Substitutions in a nanobody against a YkgJ family cysteine cluster protein

The target, a YkgJ family cysteine cluster protein: MIFDKNFSYAFDENACEKCGGKCCTGESGNIFASKEELEVLRKHLNLESKEFAEKYLRKVGFKMSFKEVECEDGFACIFFDTQKRNCSIYDFRPKQCRTFPFWEYFKTHQKELEKECIGICYLS

The starting nanobody, numbered sequentially along its chain: EVQLVESGGGQVETGGSLRLSCQASGSNTNDGVNAWFRQRPGKEREFVATIGEKGGSATYGSSVKGRFTISRDNAKSTVYLQMNSLKPEDTAVYYCYAQNDEDTSWGQGTQVTVSS

This is the structural model for those sequences.
């Protein structure tokens, strides 16, 4: 169980085993990562810069996002394994994915959060 | 606010060993991705090693693979770089890098000097 003092709910990280990847699938969206996060991930994957960018990244304004693929659930992150239904780079997730579900957006959109994550436990 | 403090640098003879430490302060845990980079004189900062969340898989730069080992002690919020069989070309400022819940963080660096 993970807590964040700025949030009114906790997260059961063990729920991800049962979840089937709700945070990685659904409506199209962006997963932003910093230059440093991308360089570390690239080195972990043992890829050259051009190959990594062409295979996994798309430019969104001045930022870089992971690509998406179409799937039964709508869209999925390119690193989501649609057969195993888990993230293939879980240990090297960028901050955006690592901090989920503790985003400022969800403080005022908790019904949307409940649709995205089965591991939410509200604190009294 | 999370701060990273490197230690363990210094001077050593060729063939020697050093162990660098990177301790996070101001956070409860540092269980995200960690890495070491280095900057040799007159060169750009280069990748040395990375370790995944909670001590997952480790990956090394080709010039250090087999000689350096990255590890972590999550209870102490500390990441280590064991450097064996050191060579003069390993002389550099070594920087610790951490991905944490609020931001990415860099240490201020620790000097490693390998003499012949």
């Amino acid at each position: 169980m993970i807590f964040d003092k700025n949030f009114s709910y906790a997260f059961d990280e063990n729920a991800c085993e049962k979840c089937g990847g709700k945070c990685c699938t659904g409506e199209s969206g962006n997963i932003f990562a910093s230059k440093e996060e991308l360089e570390v991930l690239r080195k972990h994957l043992n890829l050259e810069s051009k190959e990594f960018a062409e295979k996994y990244l798309r430019k969104v304004g001045f930022k870089m996002s992971f690509k998406e693929v179409e799937c039964e659930d709508g869209f999925a992150c390119i690193f989501f394994d649609t057969q195993k239904r888990n993230c293939s780079i879980y240990d090297f997730r960028p901050k955006q994915c690592r901090t989920f579900p503790f985003w400022e957006y969800f403080k005022t959109h908790q019904k949307e959060l409940e649709k995205e994550c089965i591991g939410i436990c509200y604190l009294s | 606010e999370v701060q990273l403090v490197e230690s363990g640098g210094g001077q050593v003879e060729t063939g020697g060993s050093l162990r660098l430490s990177c301790q996070a302060s101001g956070s409860n845990t540092n269980d995200g991705v960690n890495a070491w980079f280095r900057q040799r004189p007159g060169k750009e900062r280069e990748f040395v090693a990375t370790i995944g969340e909670k001590g997952g898989s480790a990956t090394y730069g080709s010039s250090v693979k087999g000689r350096f080992t990255i590890s972590r002690d999550n209870a102490k919020s500390t990441v280590y770089l064991q450097m064996n069989s050191l060579k003069p070309e390993d002389t550099a400022v070594y920087y610790c890098y951490a991905q944490n819940d609020e931001d990415t963080s860099w240490g201020q660096g620790t000097q490693v000097t390998v003499s012949s």

All structures and binding outcomes here are computed predictions, not measurements.

Q: The starting nanobody is our baseline. Its G32 in CDR1 grazes target R98, and its Y97 in CDR3 rests against target E36 and V40. Do G32→P and Y97→Q reduce predicted binding?

A: Yes, sharply. The mutant cannot be placed reliably on the target. Losing the ring over V40 may hurt, as may stiffening CDR1 with proline.

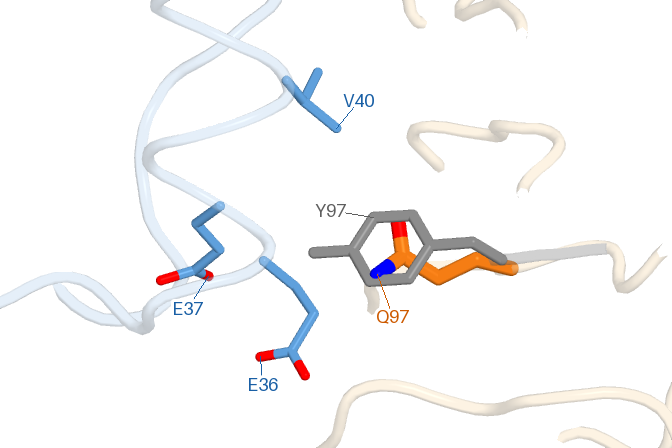
Y97→Q near target E36, E37 and V40, with the old side chain gray, the new one orange and target residues blue. In every panel, a dashed line is a polar contact in that particular model; the text follows the consensus of the predictions, so the two can differ.

Q: We need a binder at least as good as the baseline. Does Y97→V with D103→S clear that bar? Y97 covers target E36 and V40, while D103, also in CDR3, brushes target K95.

A: No, it is predicted to fall far short, with no dependable pose. Valine is hydrophobic but may lack the ring's reach, and serine gives up a negative charge near K95.

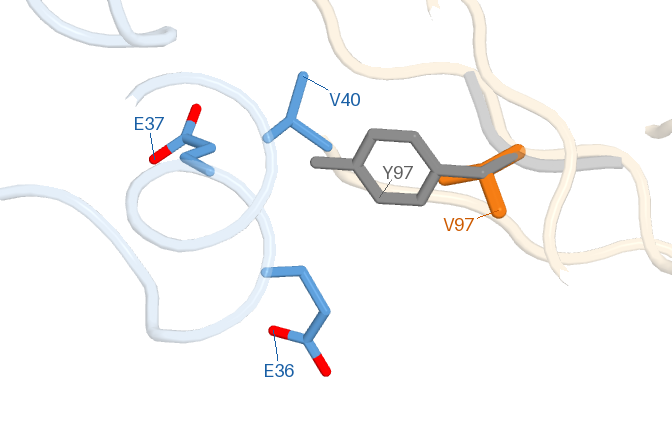
Y97→V, overlaid on the baseline pose, near target E36, E37 and V40.

Q: V33 in CDR1 sits against target F92, and Y97 against target E36 and V40. What is the predicted effect of V33→H with Y97→N?

A: Negative, and strongly so. No trustworthy pose emerges. Both substitutions put polar groups beside hydrophobic target residues, so either could be responsible.

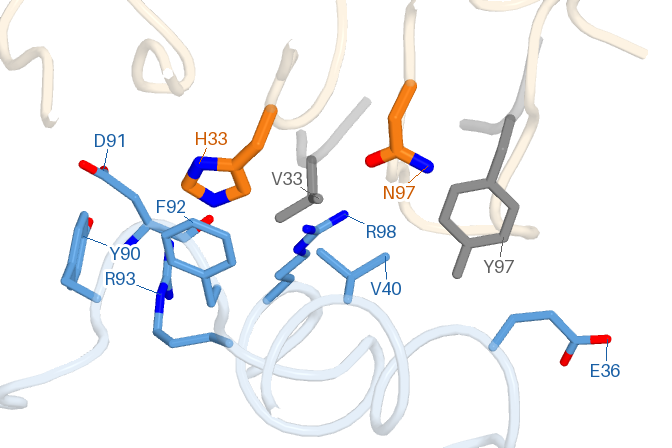
V33→H and Y97→N amid target residues including E36, V40 and F92.

Q: A35 in CDR1 just reaches target V40, and T50 in CDR2 lies against target V40 and F92. Do A35→V and T50→V make the binder less effective?

A: Yes, it is predicted to be less effective, and its placement is uncertain. Valine seems suited to this greasy patch, but it may crowd position 35, or the T50 hydroxyl may be missed.

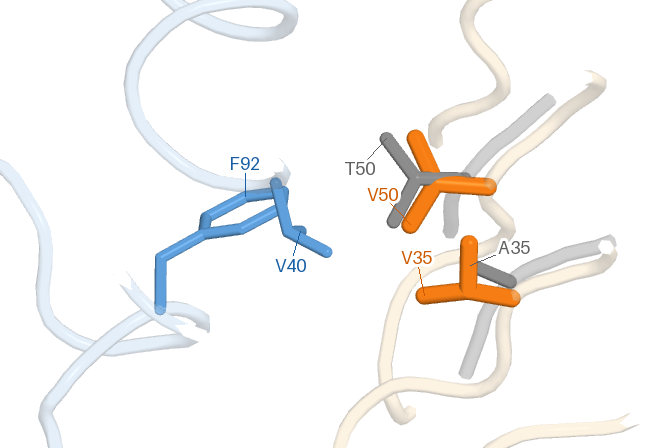
A35→V and T50→V near target V40 and F92.

Q: G56 in CDR2 skims target D91, and T104 in CDR3 skims target S34 and E37. Do G56→A and T104→I reduce predicted binding?

A: Yes, they reduce it, leaving no reliable pose. Such faint contacts explain little, though isoleucine may suit these polar neighbors less well than threonine.

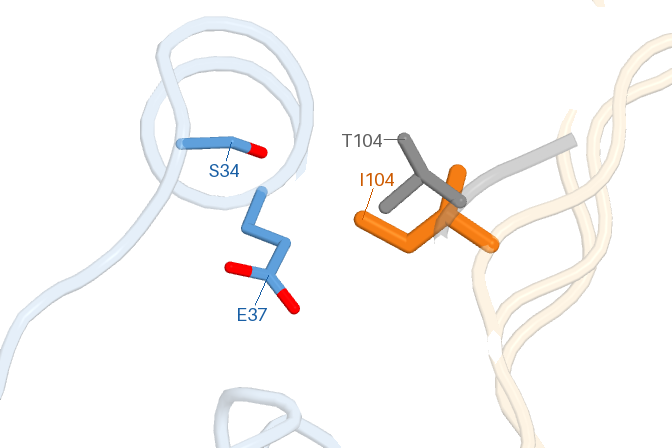
T104→I near target S34 and E37.

Q: Does V33→H with K54→N at least match the baseline? V33 touches target F92, while K54 in CDR2 has no consistent partner on the target.

A: No, predicted binding falls far short, and the pose is unresolved. Both mutants carrying H33 fare badly, which casts suspicion on histidine beside F92, although neither tests it alone.

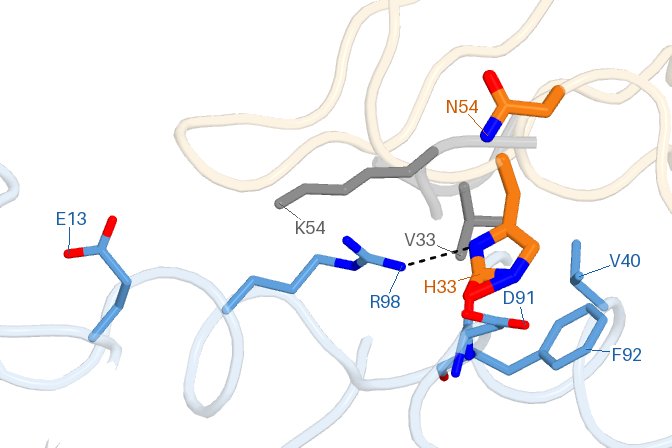
V33→H and K54→N, with target residues including D91, F92 and R98.

Q: G52 in CDR2 makes only glancing contact with target D91 and F92, and Q99 in CDR3 leans on target E37. What is the predicted effect of G52→Y with Q99→M?

A: Positive, and this mutant becomes the baseline. Y52 lies against target H44, D91 and F92 and hydrogen-bonds to D91. M99 keeps E37 and adds target V40, F92 and R98. Both plausibly cover hydrophobic surface that glycine and glutamine leave open.

The pose also shifts. In the binder's framework, F37 gains target E36, F47 gains target E39, and E44 forms a salt bridge with target K35. Binder T50 leaves V40 and F92, and binder E53 loses its backbone hydrogen bond to D91.

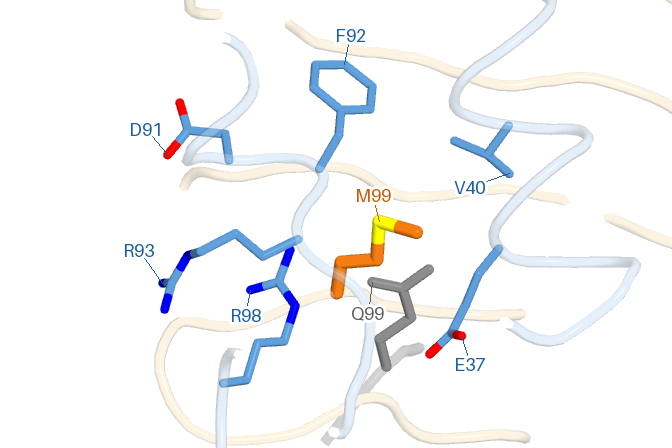
Q99→M among target residues including E37, V40, F92 and R98.

Q: Y97 now rests on target V40, and the backbone of N100 in CDR3 hydrogen-bonds to target R98. Do Y97→R and N100→W make the binder less effective?

A: Yes, far less effective in the prediction, with no credible pose. Arginine brings a charge against hydrophobic V40, and tryptophan's rigid rings may be hard to accommodate near R98.

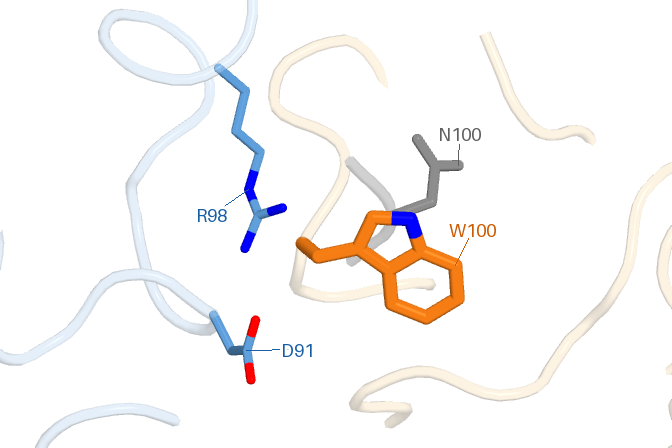
N100→W, overlaid on the baseline pose, near target D91 and R98.

Q: V33 touches target F92, while Y52 contacts target H44, D91 and F92. Do V33→Q and Y52→E reduce predicted binding?

A: Yes, greatly, and the mutant finds no settled position. F92 stands to lose two packing partners, and glutamate would put a negative charge beside the already negative D91.

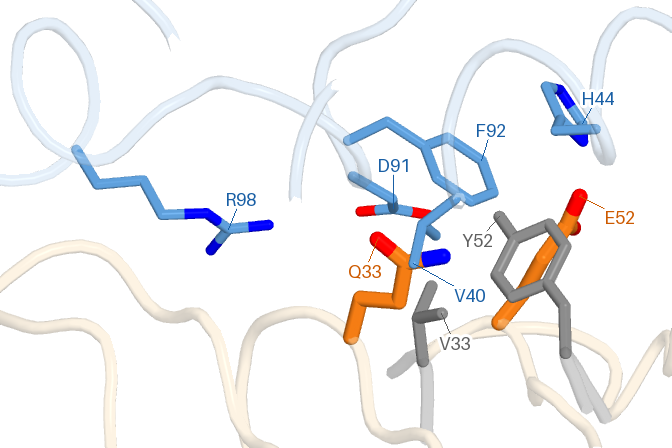
V33→Q and Y52→E near target residues including H44, D91 and F92.

Q: Take the same two residues, which both touch target F92. Does V33→S with Y52→W hold the baseline's level?

A: No, it is predicted to fall well below, without a dependable pose. Tryptophan is aromatic, but it is larger and lacks the hydroxyl that can bond to target D91. Serine also offers F92 less than valine does, so the blame cannot be assigned.

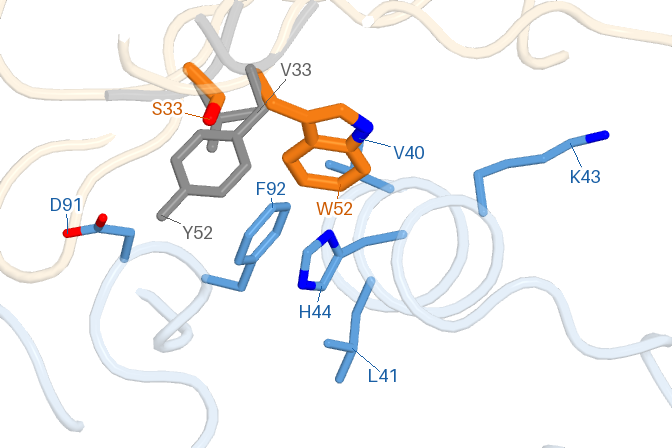
V33→S and Y52→W, overlaid on the baseline pose, near target residues including H44, D91 and F92.

Q: Y97 covers target V40, and N100 holds target R98 through its backbone. What is the predicted effect of Y97→F with N100→A?

A: Positive, and both substitutions enter the baseline. F97 contacts target E37 as well as V40, A100 keeps the backbone bond, and binder T104 gains a hydrogen bond to E37. The inference is that position 97 needs its ring but not its hydroxyl, and that the asparagine side chain is dispensable. Either change could supply the gain.

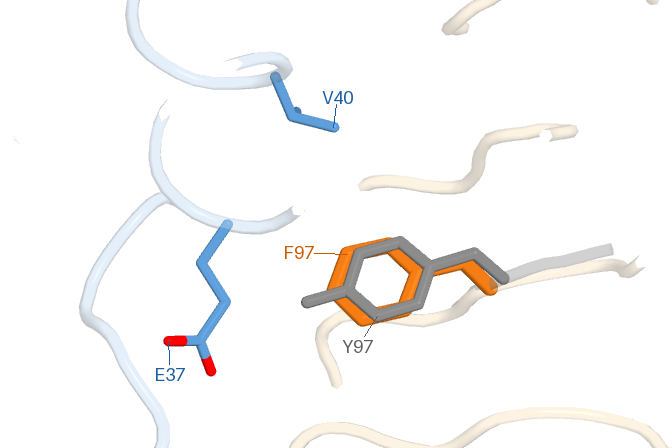
Y97→F beside target E37 and V40.

Q: A100 bonds through its backbone to target R98, and its CDR3 neighbor D101 only brushes target R93 and R98. Do A100→R and D101→E make the binder less effective?

A: No, it is predicted to be about equally effective, and the baseline stays. R100 keeps the backbone bond. E101 forms a salt bridge with target R93 and both touches and hydrogen-bonds to target Y90, while binder Y60 gains a backbone bond to target K43. These contacts do not explain the tie, though placing arginine near R98 may offset them.

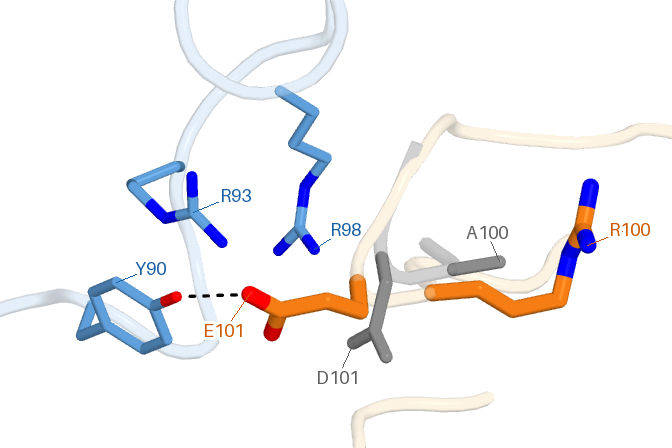
A100→R and D101→E near target Y90, R93 and R98.

Q: Y52 engages target H44, D91 and F92, and F97 engages target E37 and V40. Do Y52→V and F97→R reduce predicted binding?

A: Yes, severely, and no convincing pose remains. Two rings go at once. Valine is probably too short to span tyrosine's partners, and arginine again looks a poor match for V40, even with acidic E37 nearby.

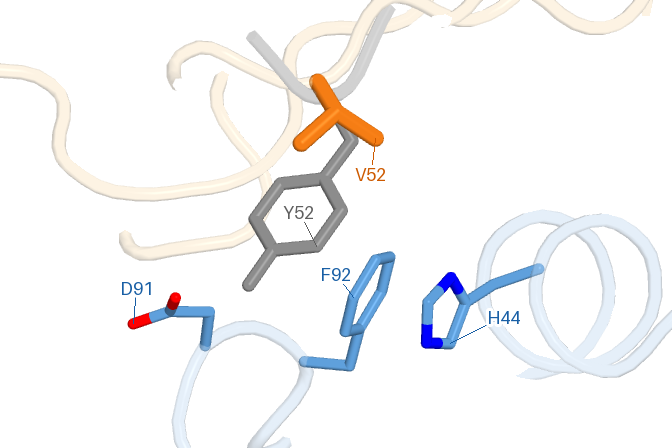
Y52→V, overlaid on the baseline pose, near target H44, D91 and F92.

Q: G32 now has no lasting target contact, and E102 in CDR3 grazes target I2, R98 and T99. Does G32→N with E102→Y at least equal the baseline?

A: Yes, it is predicted to surpass it, and we carry both forward. N32 touches target D91 and hydrogen-bonds to R98, while Y102 settles against I2. Binder D101 gains a backbone bond to target R93, although binder D103 loses its packing against target K95. Each new side chain seems to suit its partner, an amide for arginine and a ring for isoleucine, but their shares are unknown.

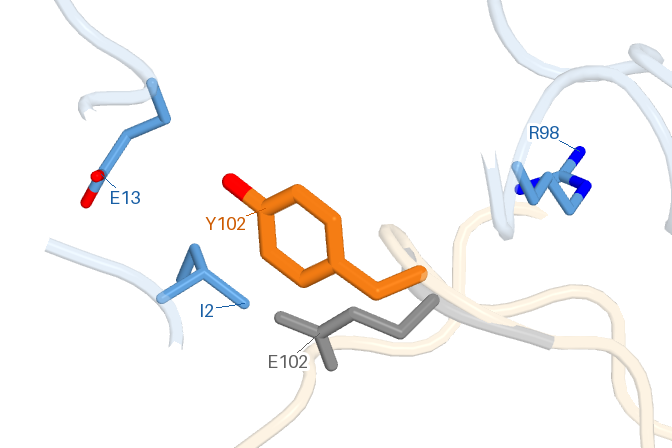
E102→Y with target I2, E13 and R98.

Q: V33 lies against target F92, and F97 against target E37 and V40. What is the predicted effect of V33→T with F97→G?

A: Strongly negative, with no reliable placement. Threonine keeps valine's shape but adds polarity, while glycine removes the ring entirely. That removal could well account for the loss, so we learn little about threonine.

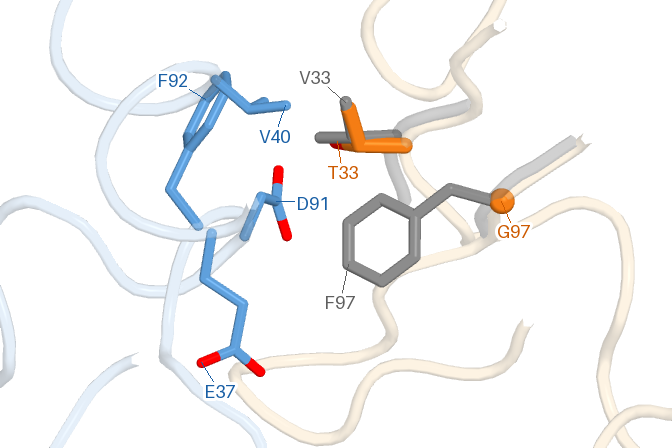
V33→T and F97→G, overlaid on the baseline pose, near target E37, V40, D91 and F92.

Q: T59 in CDR2 touches target K43, while T104 hydrogen-bonds to target E37 and rests on target K95. Do T59→Y and T104→K make the binder less effective?

A: Yes, it is predicted to be much less effective. Y59 reaches target H44 as well as K43, but K104 has no stable partner and the pose moves. Binder N32 loses its bond to target R98, binder R45 its salt bridge to target E36, and binder D101 its backbone bond to target R93. Lysine may be too long, or repelled by K95, though the bulkier Y59 could also drive the shift.

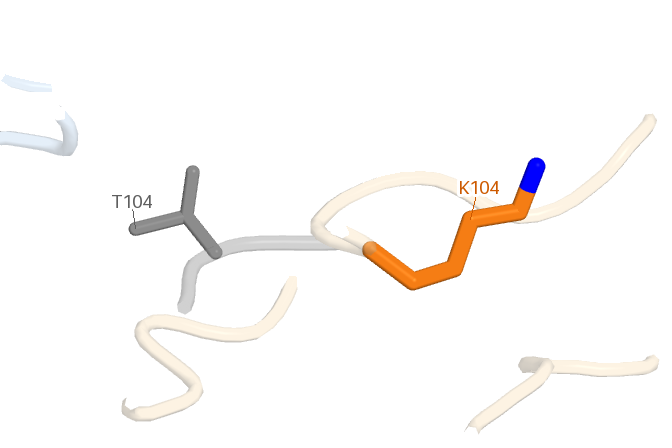
T104→K, with the baseline binder overlaid on the mutant's pose and no target residue near enough to draw.

The best design overall carries G32→N, G52→Y, Y97→F, Q99→M, N100→A and E102→Y. It is predicted to bind far better than the start, with moderate confidence in its interface.

Its sequence: EVQLVESGGGQVETGGSLRLSCQASGSNTNDNVNAWFRQRPGKEREFVATIYEKGGSATYGSSVKGRFTISRDNAKSTVYLQMNSLKPEDTAVYYCFAMADYDTSWGQGTQVTVSS

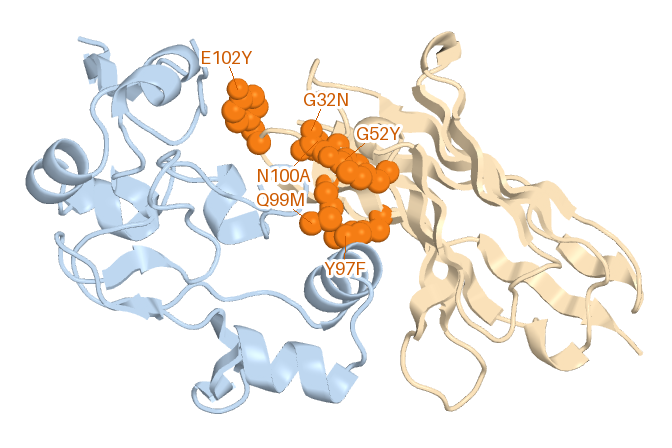
The whole final complex, with the target pale blue, the binder pale orange and side chains that differ from the start as orange spheres.

What does this target want from a binder? The predictions favor hydrophobic cover over its helical V40 and loop residue F92: phenylalanine at binder position 97, methionine at 99, valine at 33, and a tyrosine at 52 that also bonds to target D91. Framework F37, F47 and W106 lie along the target helix around E36 to K43, and Y102 covers target I2.

Around that core, they favor well-placed polar partners. Binder N32 bonds to target R98 and T104 to target E37, while binder E44, R45, K54 and D103 form salt bridges with target K35, E36, D91 and K95, respectively. Positions 100 and 101 bond through their backbones, and alanine suffices at 100.

The predictions disfavor losing the ring at 97, polar replacements at 33, exchanging Y52 for glutamate, valine or tryptophan, and exchanging T104 for isoleucine or lysine. Every substitution is tested with a partner, so these preferences remain inferences, and extra contacts alone do not guarantee better predicted binding.